# A minibinder against a PTS EIIA domain

The surface covered by this binder is a patchwork of strands, loops and short helices, with aliphatic and aromatic side chains lying among histidines and charged groups. It belongs to a PTS EIIA type-1 domain-containing protein from Actinomycetes, and the binder is a helical miniprotein of 81 residues. All structures here are modeled, and the effects on binding are estimates untested by experiment.

Target sequence: MFGLGKQKLDVLPPFAGEVVTVDQVPDPVFAQRMLGDGFAVRPAPGVTTVEVCAPIAGKLLKVFNTLHAFALEGEKGTEMLVHIGLETVELGGKGFEALAATGDVVEAGQPIIRVDLAVLREQGCELITPVVFTKAGQVSSVKVATGNVLDVDQKVCTATLA

Starting binder: DEEADKEKVEKIIKFLKREMSPEDFAEVKRIFDEVDEDDADFDAVFEKIKKIAPPRLQSLFLKLLVFPRIFPLAKRILKEQ

A model of the two together, with the target as the first chain:
């Protein structure tokens, strides 16, 4: 009973930028946690290219054909989704380059998708990139270290596994 | 967690039903009903969904289609709608 056995999972940012809580995403699907709890990162206004990295080590369940998102399964059967920008499926892969593929086993911080942010900005896309735990009941809480992060190897979120 | 998953999927489907026209939602139901869980081509299914779902809703369909644990629940709950 009191030997809780709670495990924690440290989560890296997908790229450098401003870390915010998921409720700050201007999309009710994410902000209302319909896809799960987590955080999001805004790239700095002058950044033109990012490599979107795996937030945790795991297996890529899906790198979407439009390259705007990927999902992975990490340790303890955790599931996460990284959704690059908002409504970016409309770009049909324009501005995106795959660096890894569905089925690959990846390390935390490994680049998965390269993004030309100038292309996304030209199209008027929101660049805020949610990173969420998608399996219901897998996390009991998340703690997000909000603010600017420059070191992509620095954790920005700690999940307490249920 | 089966129960937590079910509750979340029910909320997503209720939201989709509210946000889509009855005709488009009926087409989503047909698309999901036609998918054979053992031989699903989820990219092809998602391409069909993209033709009828606005971009703001497509992220929810990603969750319903990509996770093997979720898709059977989504299919069953959609059929009940």
């Amino acid at each position: 009973m009191f030997g809780l056995g709670k495990q924690k999972l440290d989560v890296l940012p997908p790229f450098a930028g401003e870390v915010v809580t998921v409720d700050q995403v201007p999309d009710p699907v994410f902000a209302q946690r319909m896809l799960g709890d987590g955080f999001a990162v805004r790239p700095a206004p002058g950044v033109t290219t990012v490599e979107v990295c795996a937030p945790i080590a795991g297996k890529l369940l899906k790198v979407f054909n439009t390259l705007h998102a990927f999902a992975l399964e990490g340790e303890k059967g955790t599931e996460m989704l990284v959704h690059i920008g908002l409504e970016t499926v409309e770009l049909g892969g324009k501005g995106f380059e795959a660096l890894a593929a569905t089925g690959d086993v990846v390390e935390a911080g490994q680049p998965i998708i390269r993004v030309d942010l100038a292309v996304l900005r030209e199209q008027g896309c929101e660049l805020i990139t949610p990173v969420v735990f998608t399996k219901a009941g897998q996390v009991s809480s998340v703690k997000v270290a909000t603010g600017n992060v420059l070191d992509v190897d620095q954790k920005v979120c700690t999940a307490t596994l249920a | 967690d089966e129960e937590a998953d079910k509750e979340k999927v029910e909320k997503i489907i209720k939201f989709l039903k509210r946000e889509m026209s009855p005709e488009d939602f009926a087409e989503v139901k047909r698309i999901f009903d036609e998918v054979d869980e053992d031989d699903a081509d989820f990219d092809a299914v998602f391409e069909k969904i993209k033709k009828i779902a606005p971009p703001r809703l497509q992220s929810l369909f990603l969750k319903l289609l990509v996770f093997p644990r979720i898709f059977p629940l989504a299919k069953r709950i959609l059929k009940e709608q």

Each step mutates the current lead, the best design so far, and is compared with it.

## Lysine 63 to threonine

Mutating lysine 63 to threonine is predicted to strengthen binding greatly. In the binder's fourth helix, the lysine lies against target Leu35 and Thr134 and hydrogen-bonds to the Thr134 backbone. Threonine touches only Leu35, but binder Lys8 now hydrogen-bonds to the backbone of both residues, suggesting that the shorter side chain makes room for it. This variant becomes the current lead.

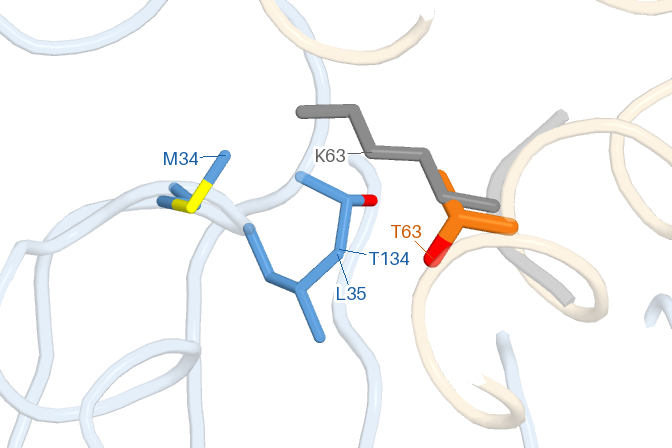
Lysine 63 to threonine near target Met34, Leu35 and Thr134, with the old side chain gray, the new one orange and target residues blue. In every panel, a dashed line is a polar contact in that particular model; only those that persist from model to model count as bonds in the text.

## Aspartate 43 to glutamate, serine 59 to asparagine

In this model, aspartate 43 to glutamate with serine 59 to asparagine appears to leave the binder worse at binding. In the third helix, glutamate keeps the salt bridge to target Lys62 but loses the hydrogen bond to Asn65. In the fourth, asparagine preserves serine's hydrogen bond to target His83 and adds packing. Either mutation could be responsible, and neither is kept.

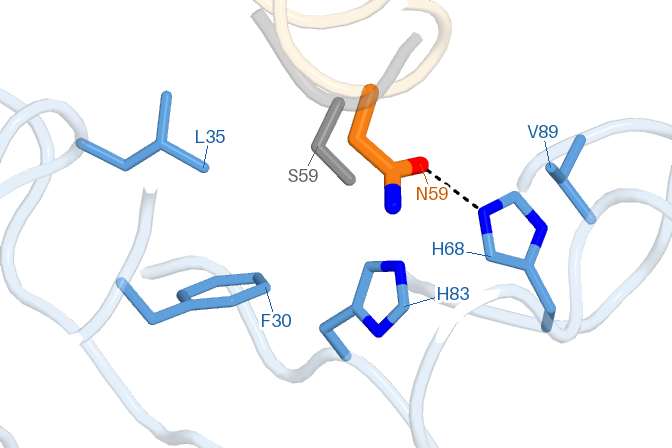
Serine 59 to asparagine, with target Phe30, Leu35, His68, His83 and Val89.

## Lysine 8 to tryptophan

Judged against the current lead, lysine 8 to tryptophan confers essentially no change in predicted binding. This first-helix position trades hydrogen bonds to the target backbone at Leu35 and Thr134 for one at Met34, and the ring rests on Thr134 and Ala136. Binder Asp5 also loses its bond to Ala136. Gains and losses may cancel, and lysine stays.

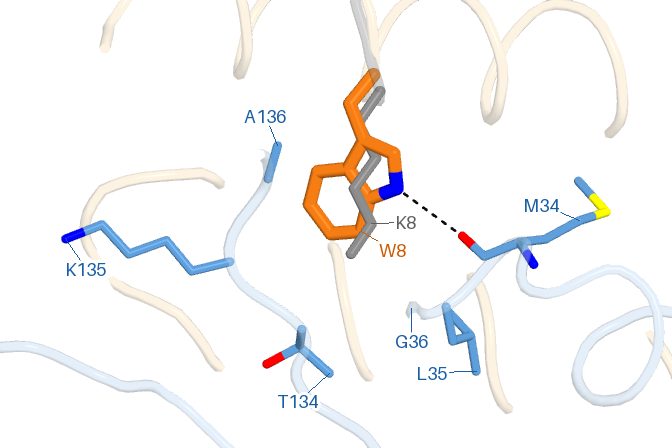
Lysine 8 to tryptophan, with target Met34 to Gly36 and Thr134 to Ala136.

## Aspartate 43 to serine

The aspartate 43 to serine variant is predicted to be affinity-lowering. Serine still hydrogen-bonds to target Asn65 but, being short and neutral, cannot form the salt bridge with Lys62. Binder Phe67 also loses touch with target Leu61. The missing charge pair is a plausible cause, and aspartate is retained.

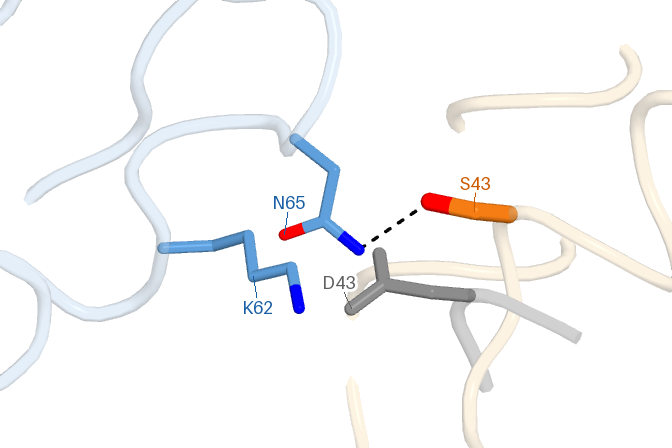
Aspartate 43 to serine, with target Lys62 and Asn65.

## Isoleucine 12 to tyrosine

As a result of mutating isoleucine 12 to tyrosine, computed affinity decreases. From the first helix, isoleucine only grazes target Met34, whereas tyrosine covers Met34 and Leu35 and hydrogen-bonds to the Met34 backbone. Further contacts appear along the fourth helix, but binder Lys8 no longer packs against Leu35. The ring may crowd that lysine, although the contacts give no clear explanation. Isoleucine stays.

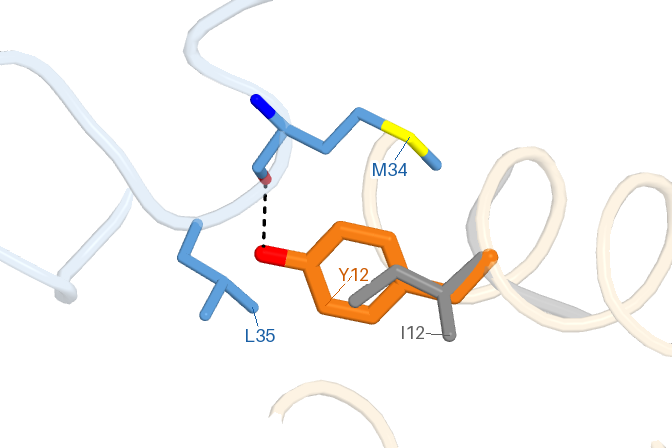
Isoleucine 12 to tyrosine, with target Met34 and Leu35.

## Leucine 62 to glutamine

Changing leucine 62 to glutamine leaves predicted binding about the same. Both side chains reach from the fourth helix to target Phe64, and the amide adds a hydrogen bond to His68. That bond may only repay the cost of shielding a polar group from water. The current lead is unchanged.

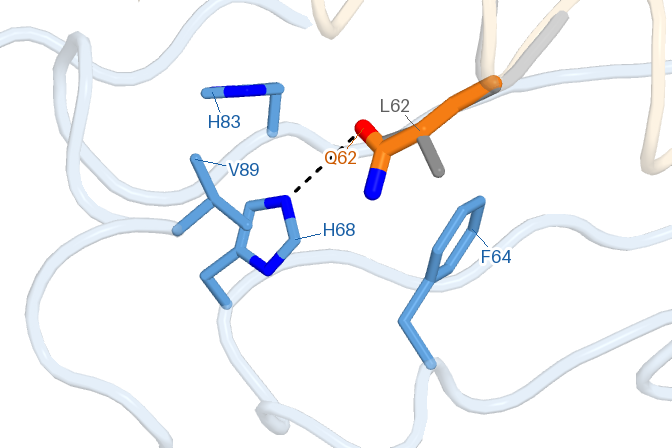
Leucine 62 to glutamine, with target Phe64, His68, His83 and Val89.

## Aspartate 5 to leucine, phenylalanine 67 to tyrosine

In this model, aspartate 5 to leucine with phenylalanine 67 to tyrosine appears to make the binder far worse at binding. In the current lead, Asp5 hydrogen-bonds to the target's Ala136 backbone, while Phe67, just past the fourth helix, nestles among target Leu61, Ala71, Glu79 and Thr134. The mutant cannot be placed reliably on the target, so its contacts are unknown. Leucine cannot make the side-chain hydrogen bond, and tyrosine's hydroxyl may not fit, but the effects cannot be separated. Both are discarded.

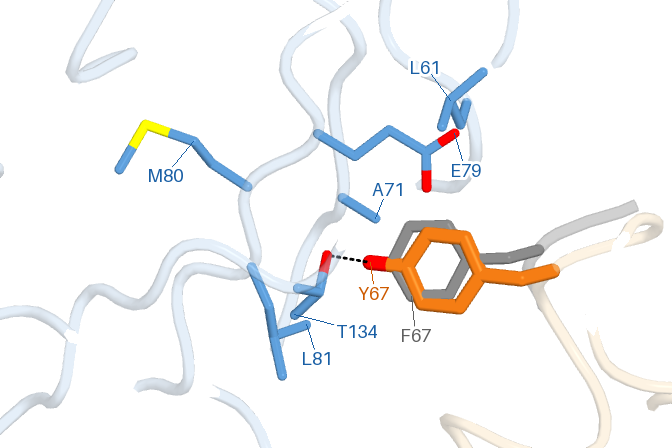
Phenylalanine 67 to tyrosine, with target Leu61, Ala71, Glu79, Met80, Leu81 and Thr134.

## Serine 59 to proline

Relative to the current lead, serine 59 to proline confers improved predicted binding. Serine's hydrogen bond to target His83 gives way to packing against both His83 and Phe30. A compact nonpolar ring probably suits these aromatic neighbors, enough to outweigh hydrogen bonds also lost by binder Asp5 and Asp43. Proline is carried forward.

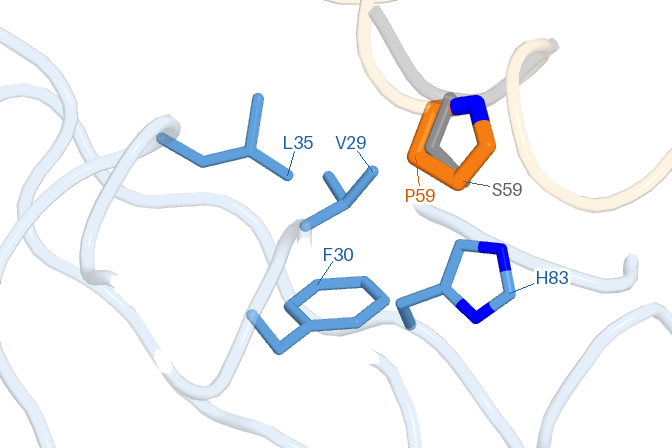
Serine 59 to proline, with target Val29, Phe30, Leu35 and His83.

## Alanine 40 to phenylalanine, proline 55 to valine

The variant combining alanine 40 to phenylalanine with proline 55 to valine is predicted to be affinity-enhancing. Loop position 40 makes no lasting target contact in either form, and valine, in the fourth helix, meets target Glu87 and Glu90 as proline does. Elsewhere, binder Phe42 settles against target Lys62 and Phe64, while binder Gln58 leaves Val89. The benefit may be indirect and cannot be assigned to either mutation. Both enter the current lead.

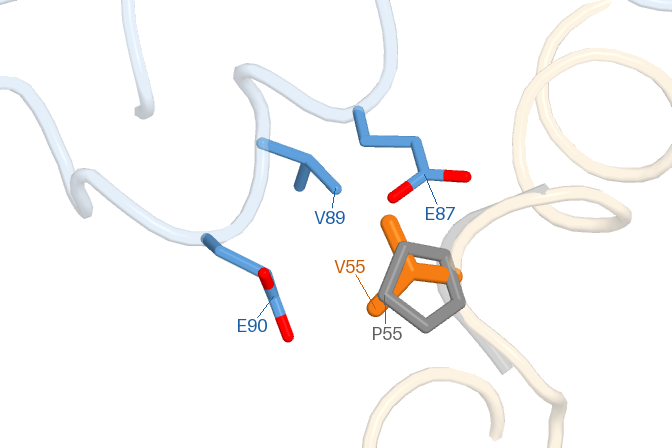
Proline 55 to valine, with target Glu87, Val89 and Glu90.

## Threonine 63 to phenylalanine

With threonine 63 changed to phenylalanine, computed affinity holds. The ring keeps the contact with target Leu35 and extends to Thr134, yet this added nonpolar surface brings no evident gain. Threonine remains.

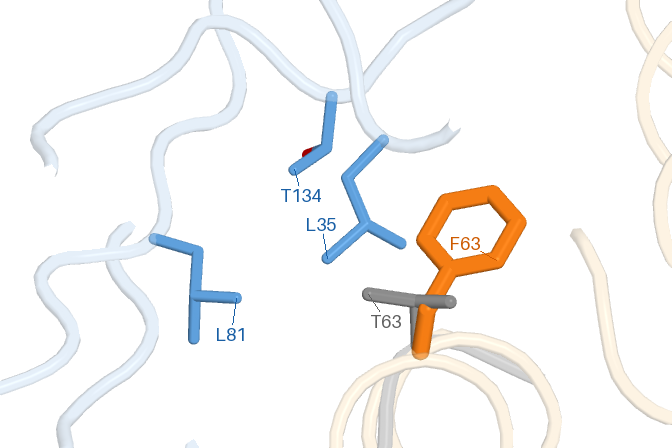
Threonine 63 to phenylalanine, with target Leu35, Leu81 and Thr134.

## Aspartate 5 to glutamate

Mutating aspartate 5 to glutamate leaves modeled binding essentially unchanged. In the current lead, this first-helix aspartate hardly reaches target Ala136. The longer glutamate packs against it and restores the backbone hydrogen bond, which may be worth little where water competes. The mutation is not adopted.

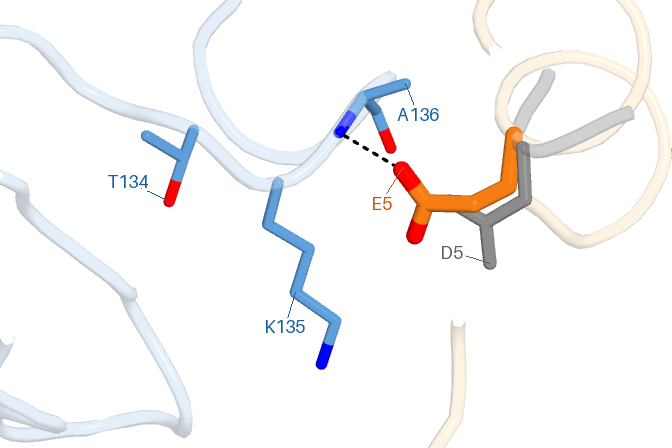
Aspartate 5 to glutamate, with target Thr134, Lys135 and Ala136.

## Leucine 60 to methionine

In this model, leucine 60 to methionine appears to leave the binder poorer at binding. Both residues project from the fourth helix onto target Val29, Met34 and Leu35. With the partners unchanged, one inference is that branched leucine fits this hydrophobic patch more snugly than flexible methionine. Leucine is kept.

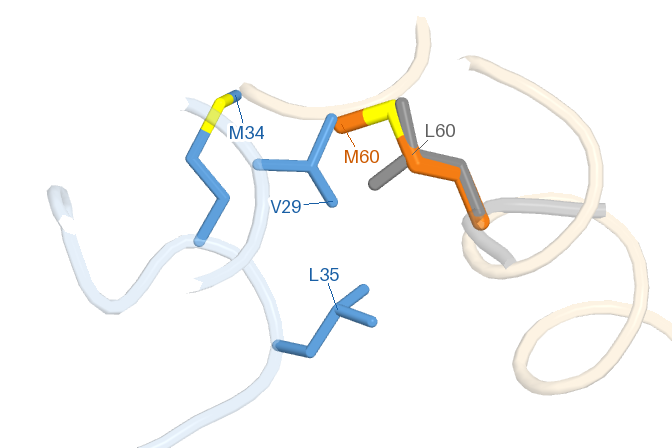
Leucine 60 to methionine, with target Val29, Met34 and Leu35.

## Phenylalanine 15 to isoleucine

Compared with the current lead, phenylalanine 15 to isoleucine confers diminished predicted binding. Either side chain touches target Met34 from the first helix. Aromatic rings pair well with methionine's polarizable sulfur, which may explain why the smaller aliphatic residue falls short. Phenylalanine stays.

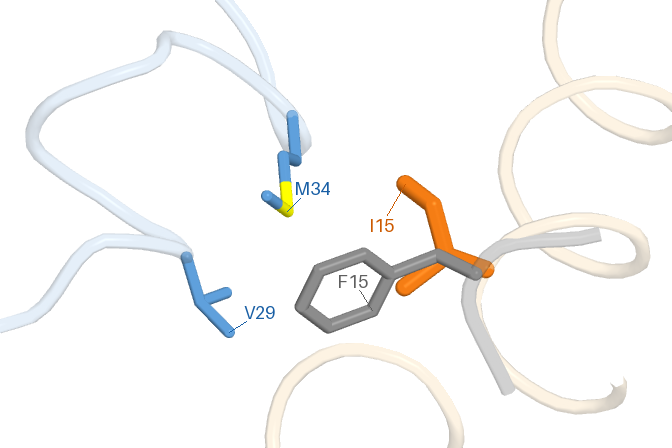
Phenylalanine 15 to isoleucine, with target Val29 and Met34.

## Phenylalanine 67 to glycine

The phenylalanine 67 to glycine variant is predicted to be strongly affinity-lowering. Removing the ring abolishes this position's contacts with target Leu61, Ala71, Glu79 and Thr134. Binder Val66 gains Leu61 but loses Lys62, apparently a poor substitute. Phe67 seems to act as an anchor, and it is retained.

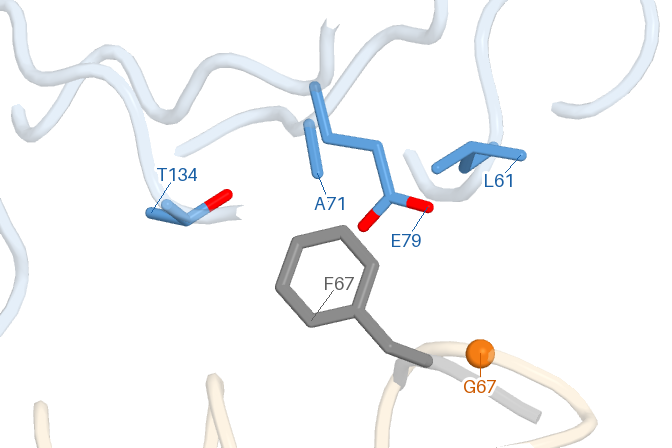
Phenylalanine 67 to glycine, with target Leu61, Ala71, Glu79 and Thr134.

## Threonine 63 to tyrosine

On mutating threonine 63 to tyrosine, computed affinity increases. Tyrosine spans target Leu35 and Thr134, just as phenylalanine does without benefit. The hydroxyl therefore seems to matter, perhaps by suiting the polar backbone nearby, though no hydrogen bond to the target appears to account for it. This variant becomes the current lead.

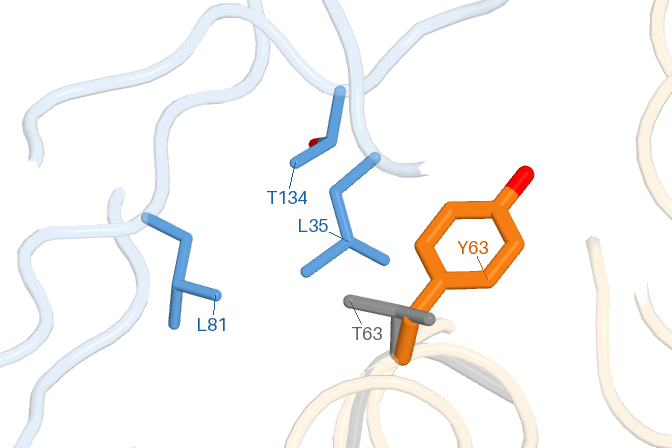
Threonine 63 to tyrosine, with target Leu35, Leu81 and Thr134.

## Lysine 8 to tyrosine, leucine 62 to arginine

Together, lysine 8 to tyrosine and leucine 62 to arginine are predicted to weaken binding greatly. Tyr8 hydrogen-bonds to the target backbone from Met34 to Gly36, giving up lysine's bond to Thr134, which binder Tyr63 takes over. Arg62 keeps target Phe64, reaches Val89 and hydrogen-bonds to His68. However, binder Ala4, Phe46 and Pro59 lose contact with target Ala136, Val89 and His83, respectively. The larger side chains may unseat the binder, but neither can be singled out, and both are dropped.

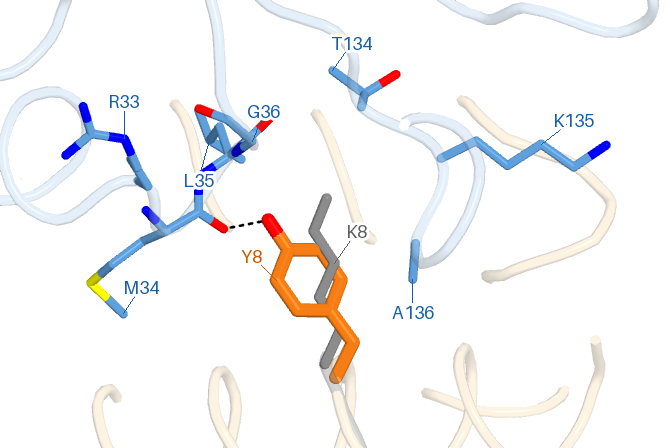
Lysine 8 to tyrosine, with target Arg33 to Gly36 and Thr134 to Ala136.

## The resulting design

The best design carries alanine 40 to phenylalanine, proline 55 to valine, serine 59 to proline and lysine 63 to tyrosine. It is predicted to bind far better than the starting binder, with a confidently modeled interface.

Final binder: DEEADKEKVEKIIKFLKREMSPEDFAEVKRIFDEVDEDDFDFDAVFEKIKKIAPVRLQPLFLYLLVFPRIFPLAKRILKEQ

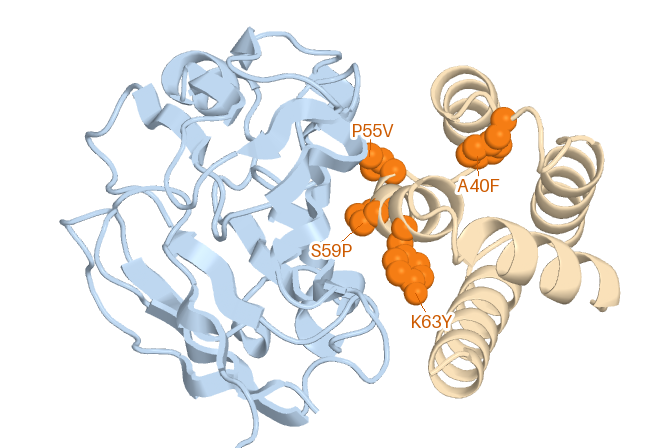
The whole final complex, with the target pale blue, the binder pale orange and side chains that differ from the start as orange spheres.

## What this target wants from a binder

The predictions favor a largely nonpolar interface built around the binder's fourth helix. They call for phenylalanine at 67 against target Leu61 and Ala71, leucine at 60 on Val29, Met34 and Leu35, proline at 59 against Phe30 and His83, and phenylalanine at 15 on Met34. At binder position 63, tyrosine is preferred to threonine or phenylalanine, and lysine fares worst. Phe40 and Val55 are supported only as a pair.

Among the binder's polar residues, aspartate is favored at 43, opposite target Lys62. Lys8 engages the target backbone, though tryptophan does about as well. Glutamate at 5 and glutamine at 62 are tolerated.

The models argue against removing the ring at 15 or 67, methionine at 60, serine at 43, tyrosine at 12, and all three unsuccessful pairs: Glu43 with Asn59, Leu5 with Tyr67, and Tyr8 with Arg62. On this surface, extra contacts alone do not predict tighter binding, and a side chain's fit with its neighbors appears to count for more.